A binder for this MarR family winged helix-turn-helix regulator from Massilicoli timonensis faces a mixed surface: hydrophobic patches lie among polar groups and many positive charges. It must cover the patches while finding partners for the polar groups it takes out of water.

Target sequence: MDKLALHTLLFRITQLQKAHLRPRMRSCDLTQGQPKVLHYLAKHAPCRQIEIARSCNIEAATASKLLDNMEAKGLICREAVPSDKRAVAVVMSEQGKQAFMKWQSRYREVEQIACRGFDESEKALLWNLLERVYENLQEAAVEEDAHA

Starting minibinder, the first running best: GLEELQELVEELIEYILELIEKLAPDGDQEEILKFFKELTKEYKEYYDKNPPNENTVFDFIMELMDFADDIGAPLSEDDVEELKEMFKEVLKQ

Co-folded model of the target and the binder:
């Protein structure tokens, strides 16, 4: 039987999705990592750089360079915090908000490609099954930490 | 600078190729290698039209790191520390 192992199938799906997303990301003037920062800022700005680094699971130096690039492109602004002049807050610029909205639209295009031909019942089942897989793997990781 | 970032790209590419060679679960090594080659080809084609600079080489490093993470094979502790120091030095300029 030529059925792919689940691990292999998930990896191939991820790589194909990313291949479709990369040119769309460039069309929004965004590069790897930048959409994740904008998403975090949409929910949590104003916030500090260290919080962004933690959320994105990246080193402080990497986060600093990523934000420098985004600021140079006009996607974010760095502002002094009134209550602590040594602290810098990061916020999304108006250009950043527009880029993020455009990215969300382009991301949905790739979802439509991946789900082409599915009716609403099939999509609901797919989402449900994927959520259950996610929850099972997440729960197993917590149990392993509890027994360590 | 740019030259240090380009050296890091070369080291990351070599490291990922070694990981792919050693981590080939259920015979999927060829397909993983195919995706990696397409990623690197995409950037080579970009650089053929756009001379590399610090920003675009940084973007490529981010993609390489993301690919390494996806194949579930973190860099060894020694390799990670060496690359982190190299990366930190380059980012300080």
């Amino acid at each position: 039987m030529d059925k792919l192992a689940l691990h292999t199938l998930l990896f191939r799906i991820t790589q194909l999705q990313k291949a479709h997303l990369r040119p769309r990301m460039r069309s929004c003037d965004l590069t790897q990592g930048q959409p994740k920062v904008l998403h975090y800022l949409a929910k949590h700005a104003p916030c500090r750089q260290i919080e962004i680094a933690r959320s994105c699971n990246i080193e402080a130096a990497t986060a600093s360079k990523l934000l420098d690039n985004m600021e140079a492109k006009g996607l974010i602004c760095r502002e002094a915090v009134p209550s602590d002049k040594r602290a810098v807050a990061v916020v999304m610029s108006e250009q950043g908000k527009q880029a993020f909205m455009k990215w969300q639209s382009r991301y949905r295009e790739v979802e439509q490609i991946a789900c082409r031909g599915f009716d609403e019942s099939e999509k609901a089942l797919l989402w449900n099954l994927l959520e259950r897989v996610y929850e099972n793997l997440q729960e197993a990781a917590v149990e392993e930490d509890a027994h360590a | 600078g740019l030259e240090e970032l380009q050296e890091l790209v070369e080291e990351l590419i070599e490291y990922i190729l070694e990981l792919i060679e050693k981590l080939a679960p259920d015979g999927d090594q060829e397909e993983i290698l195919k995706f990696f080659k397409e990623l690197t080809k995409e950037y080579k084609e970009y650089y053929d039209k756009n001379p590399p600079n610090e920003n675009t080489v940084f973007d490529f490093i981010m993609e390489l790191m993301d690919f390494a993470d996806d194949i579930g094979a973190p860099l060894s502790e020694d390799d990670v520390e060496e690359l982190k120091e190299m990366f930190k030095e380059v980012l300080k300029q």

All structures and outcomes here are computed, and none has been checked by experiment. Mutations always refer to the binder.

## Design 1: Ile32 and Asp59

Problem: Ile32 rests on target Phe11, and Asp59 hydrogen-bonds to target Thr31. What does I32F+D59A do?

Solution: Computed binding goes down sharply, and no reliable pose emerges. The two mutations' effects cannot be separated.

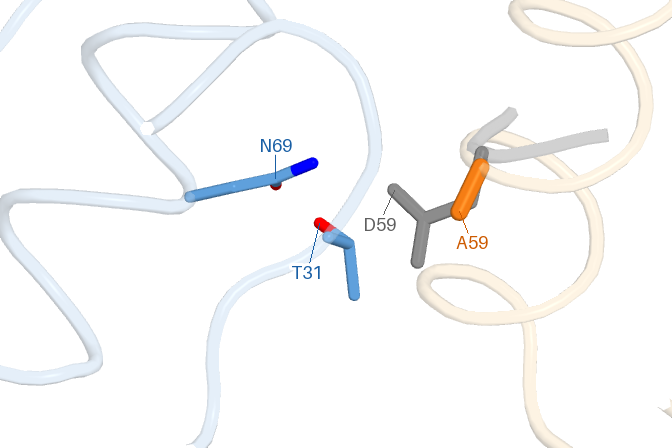
D59A near target Thr31 and Asn69, with the old side chain gray, the new one orange and target residues blue. Here and below, any dashes link polar atoms that lie close in one sampled model; the description keeps to bonds found in a majority of the models.

## Design 2: Asp70

Problem: Asp70, on helix 3, hydrogen-bonds to target Gln15 and pairs with target Lys18. How does D70E fare?

Solution: It is predicted to be harmful, leaving the pose uncertain. The charge is unchanged, so length probably matters here.

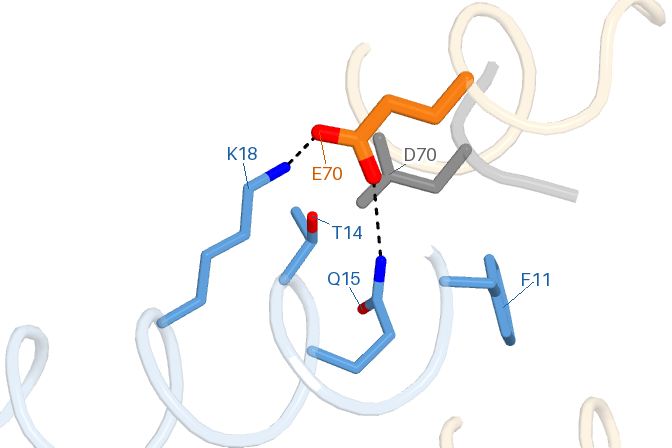
D70E with target Phe11, Thr14, Gln15 and Lys18.

## Design 3: Ile32

Problem: Ile32, on helix 2, touches target Phe11. What about I32Y?

Solution: This is a predicted gain and becomes the running best. Tyr32 keeps the contact, and binder Glu31 and Phe35 now reach Phe11 too, suggesting better enclosure of that ring.

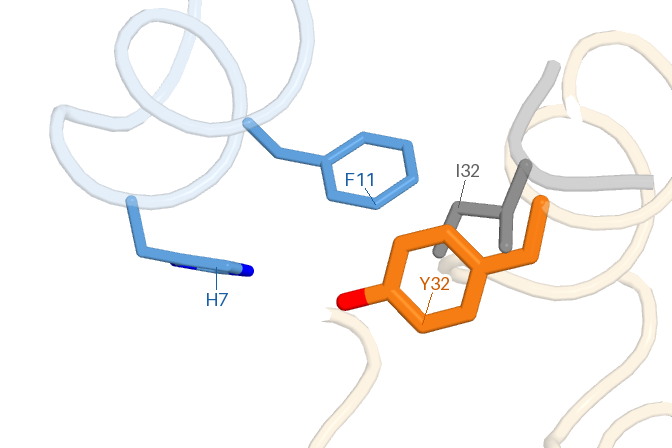
I32Y with target His7 and Phe11.

## Design 4: Tyr46

Problem: Tyr46, on helix 2, lies against target Arg26. What follows from Y46E?

Solution: It is predicted to be harmless but is not adopted. Glu46 finds no lasting partner, so the ring's contact seems dispensable.

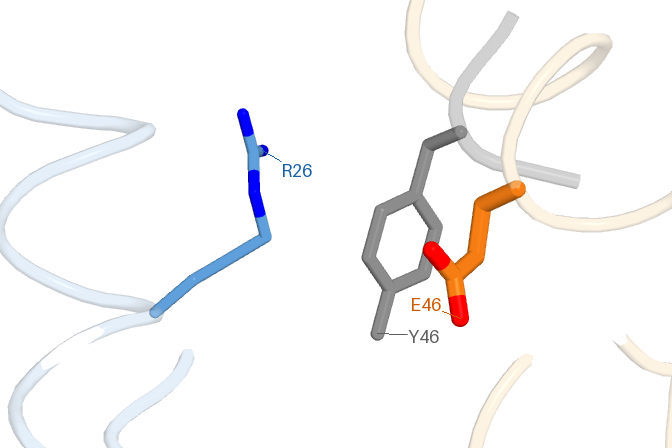
Y46E with target Arg26.

## Design 5: Glu31

Problem: Glu31 touches target Phe11 and forms a salt bridge with target Arg12. How does E31N compare?

Solution: It is inferior by the score. Asn31 still touches Phe11 but offers Arg12 a neutral hydrogen bond, probably a poor substitute for the charge pair.

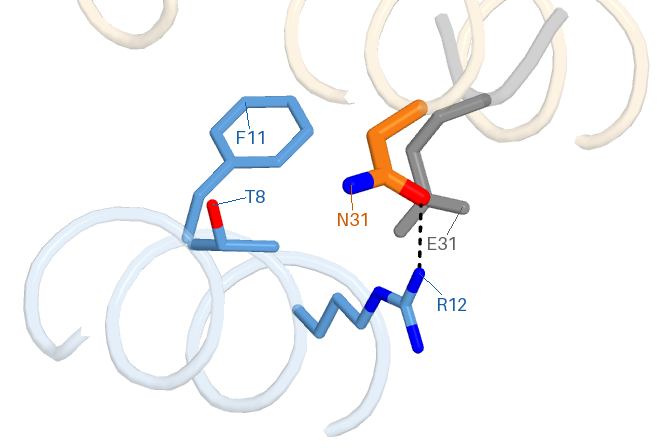
E31N with target Thr8, Phe11 and Arg12.

## Design 6: Tyr46

Problem: Tyr46 contacts target Arg26. What does Y46Q do?

Solution: Computed binding holds about level, and the running best stands. Gln46 also lies against Arg26, and the position appears tolerant.

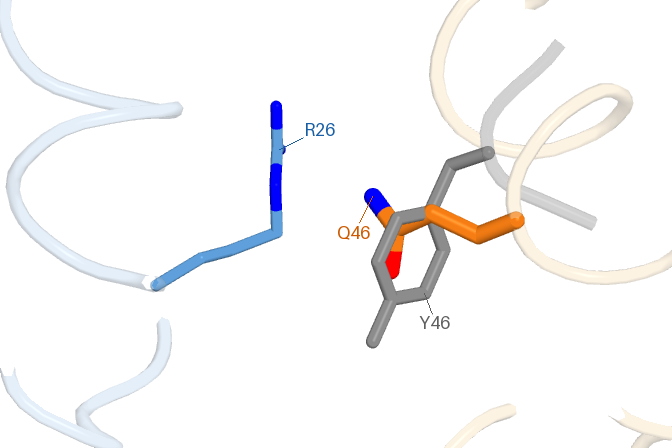
Y46Q with target Arg26.

## Design 7: Phe58 and Glu63

Problem: On helix 3, Phe58 meets target Lys65, while Glu63 touches target Gln32 and pairs with target Arg22. What about F58Y+E63D?

Solution: The pair is expected to hurt. Both new residues only graze those partners, and the salt bridge disappears. Aspartate may be too short, though neither mutation is isolated.

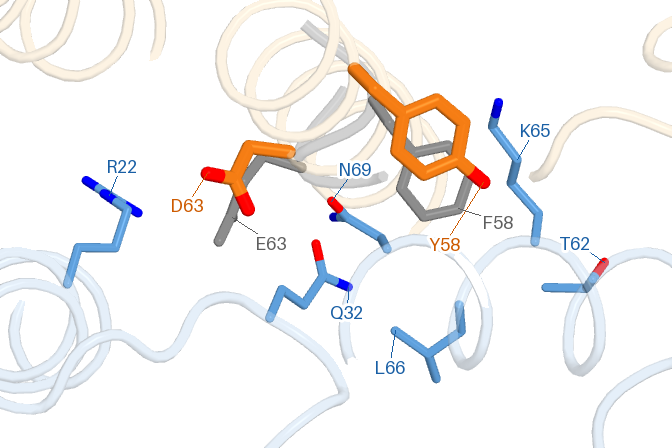
F58Y+E63D with target Arg22, Gln32, Thr62, Lys65, Leu66 and Asn69.

## Design 8: Tyr43

Problem: Tyr43, on helix 2, leans on target Arg22. How does Y43I fare?

Solution: The result is a predicted loss. Ile43 makes no persistent contact, and binder Glu63 also loses its packing against Arg22. A long, flat ring probably suits arginine better.

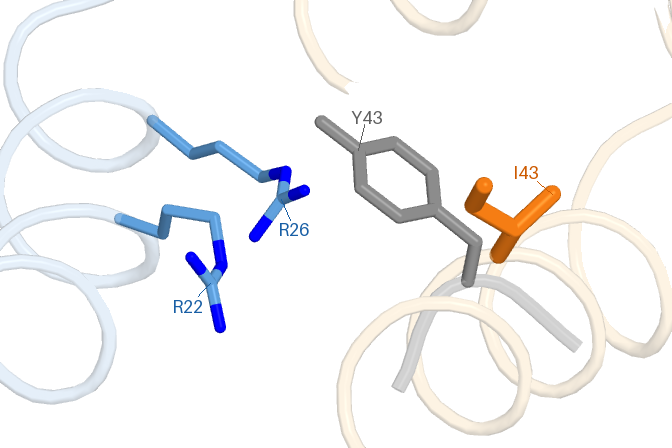
Y43I with target Arg22 and Arg26.

## Design 9: Leu39

Problem: Leu39, on helix 2, just brushes target Arg22. What follows from L39K?

Solution: It is predicted to be very harmful. Lys39 presses against Arg22, and repulsion between their positive charges is the likely cause.

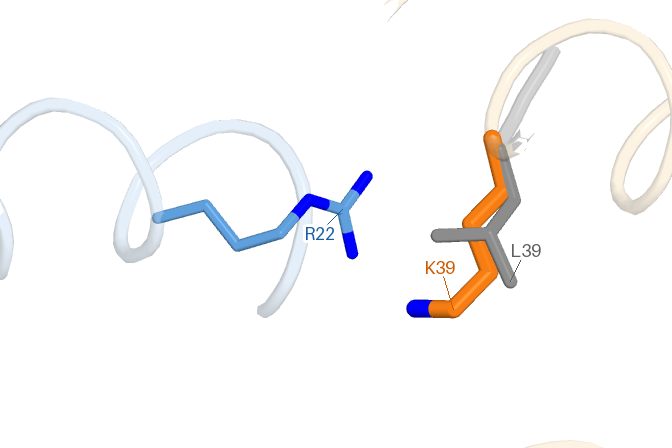
L39K with target Arg22.

## Design 10: Asn55

Problem: Asn55, on helix 3, now hydrogen-bonds to target Asn69. What does N55E do?

Solution: Computed binding goes up, giving a new running best. Glu55 touches target Thr31 and forms a salt bridge with target Lys73, which plausibly outweighs contacts lost along helix 4.

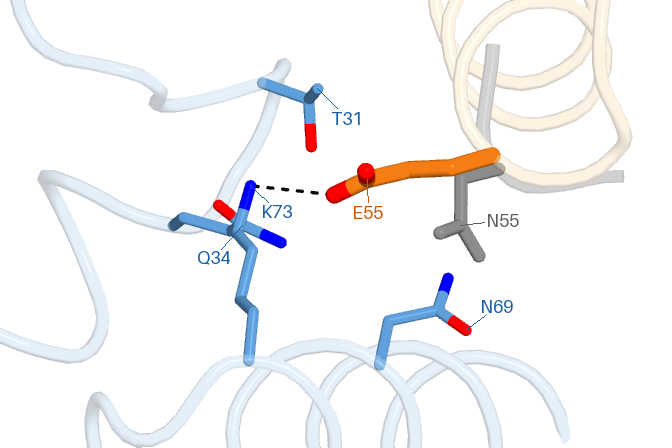
N55E with target Thr31, Gln34, Asn69 and Lys73.

## Design 11: Phe58

Problem: Phe58 sits against target Lys65. How does F58L compare?

Solution: The score hardly moves, and Phe58 stays. Leucine keeps the contact, so a nonaromatic hydrophobic group seems sufficient.

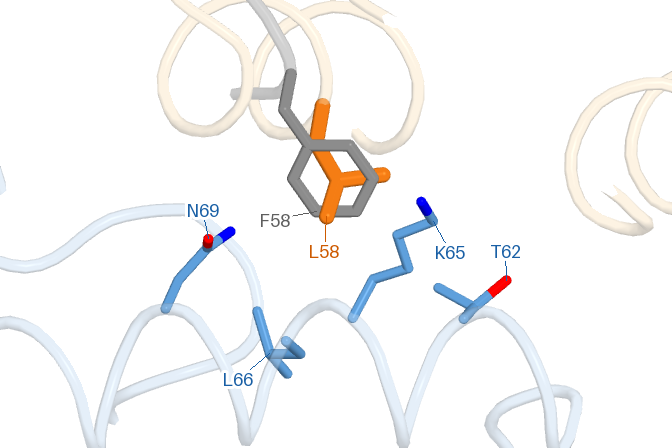
F58L with target Thr62, Lys65, Leu66 and Asn69.

## Design 12: Asp59

Problem: Asp59, on helix 3, touches Thr31 and hydrogen-bonds to the backbone of Gln32 in a target loop. What about D59L?

Solution: A large predicted loss follows, with no dependable pose. Leucine cannot make that hydrogen bond. Neither can alanine, which may help explain design 1.

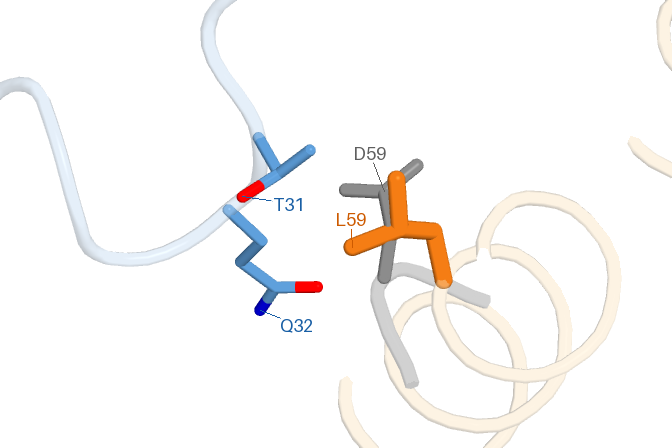
D59L with target Thr31 and Gln32.

## Design 13: Lys84

Problem: Lys84, on helix 4, has no steady target partner in the running best. How does K84M fare?

Solution: It is expected to help and is carried forward. Met84 settles on target Ala61 and Thr62, while binder Val80 and Phe87 gain contacts. An uncharged chain probably suits this small patch.

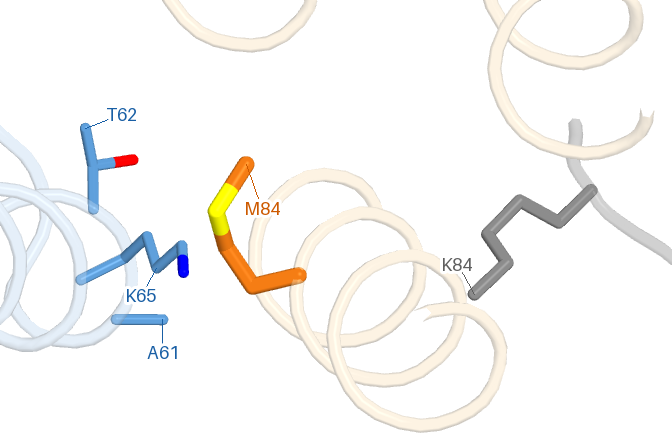
K84M with target Ala61, Thr62 and Lys65, the old binder laid onto the new pose.

## Design 14: Met62 and Phe67

Problem: On helix 3, Met62 contacts target Gln32, Thr62 and Leu66, and Phe67 contacts target Phe11 and Gln15. What does M62L+F67M do?

Solution: The design is far inferior by the score. Leu62 retains only Gln32, and Met67 only Gln15. Lost hydrophobic packing is a likely reason, but either mutation could be responsible.

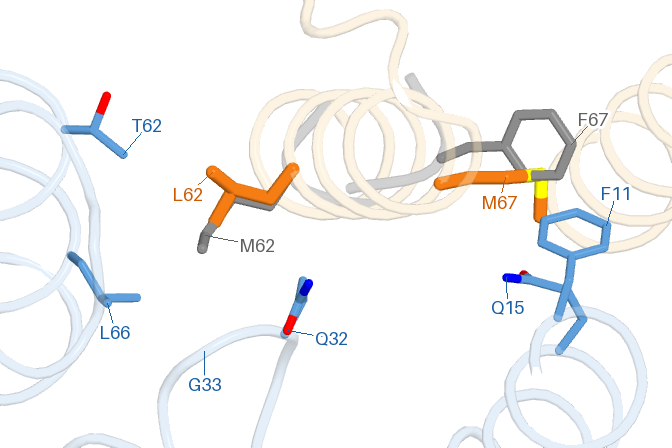
M62L+F67M with target Phe11, Gln15, Gln32, Gly33, Thr62 and Leu66.

## Design 15: Glu31 and Lys88

Problem: Glu31 touches target Phe11 and pairs with target Arg12; Lys88, on helix 4, lacks a steady partner. What follows from E31D+K88E?

Solution: Superior by the score, this becomes the running best. Asp31 leaves Phe11 but keeps its salt bridge, and Glu88 adds one with target Lys65. Better charge matching may explain the gain, though neither mutation is tried alone.

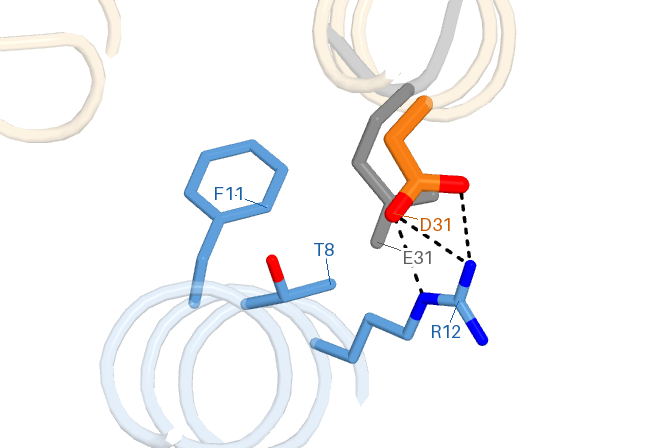
E31D with target Thr8, Phe11 and Arg12.

## Design 16: Phe35

Problem: Phe35, on helix 2, spans target Phe11, Arg12, Gln15 and Leu16. How does F35L compare?

Solution: Computed binding goes down. Leu35 misses Leu16, and binder Leu39 loses touch with target Arg22. The larger ring apparently fills this space better.

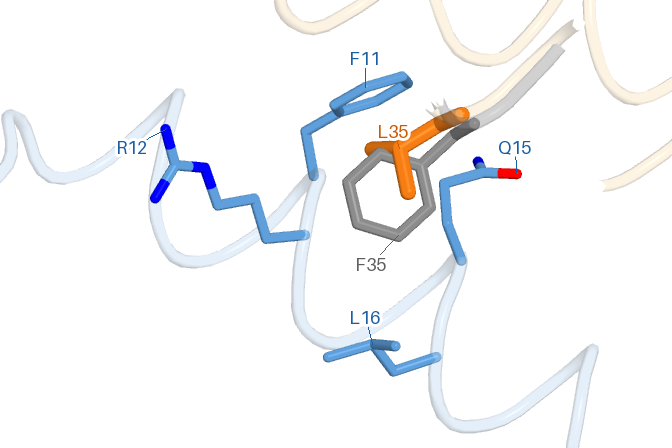
F35L with target Phe11, Arg12, Gln15 and Leu16.

## What this target wants

Design 15 is best overall, carrying E31D+I32Y+N55E+K84M+K88E. It is far superior to the start by the score, with a confidently predicted interface.

Final sequence: GLEELQELVEELIEYILELIEKLAPDGDQEDYLKFFKELTKEYKEYYDKNPPNEETVFDFIMELMDFADDIGAPLSEDDVEELMEMFEEVLKQ

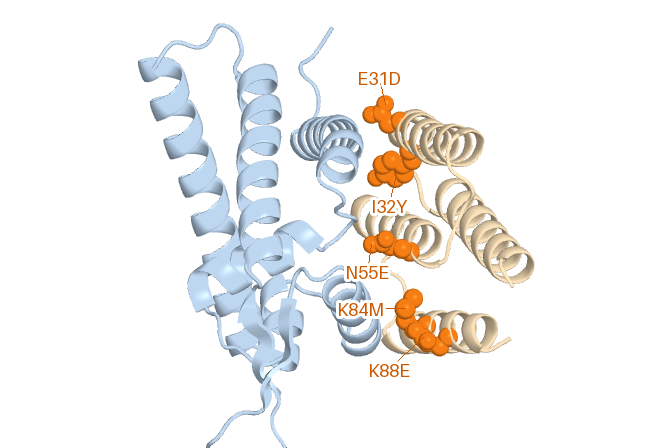
The final complex, with the target pale blue, the binder pale orange and side chains that differ from the start as orange spheres.

The predictions favor aromatic cover around target Phe11, from binder Tyr32, Phe35 and possibly Phe67, and a ring at binder position 43 against target Arg22. Binder Met84, and possibly Met62, supply useful packing around target Thr62.

They also favor acids facing the target's positive charges: binder position 31 for Arg12, 55 for Lys73, 70 for Lys18 and, less certainly, 63 for Arg22 and 88 for Lys65. Binder Asp59 suits the target's loop backbone. Binder position 46 tolerates polar replacements, and 58 accepts leucine.

The changes to avoid, by these predictions, are a positive charge at binder position 39, a hydrophobic residue at 59, a neutral amide at 31, a longer acid at 70, and loss of the rings at 35 and 43.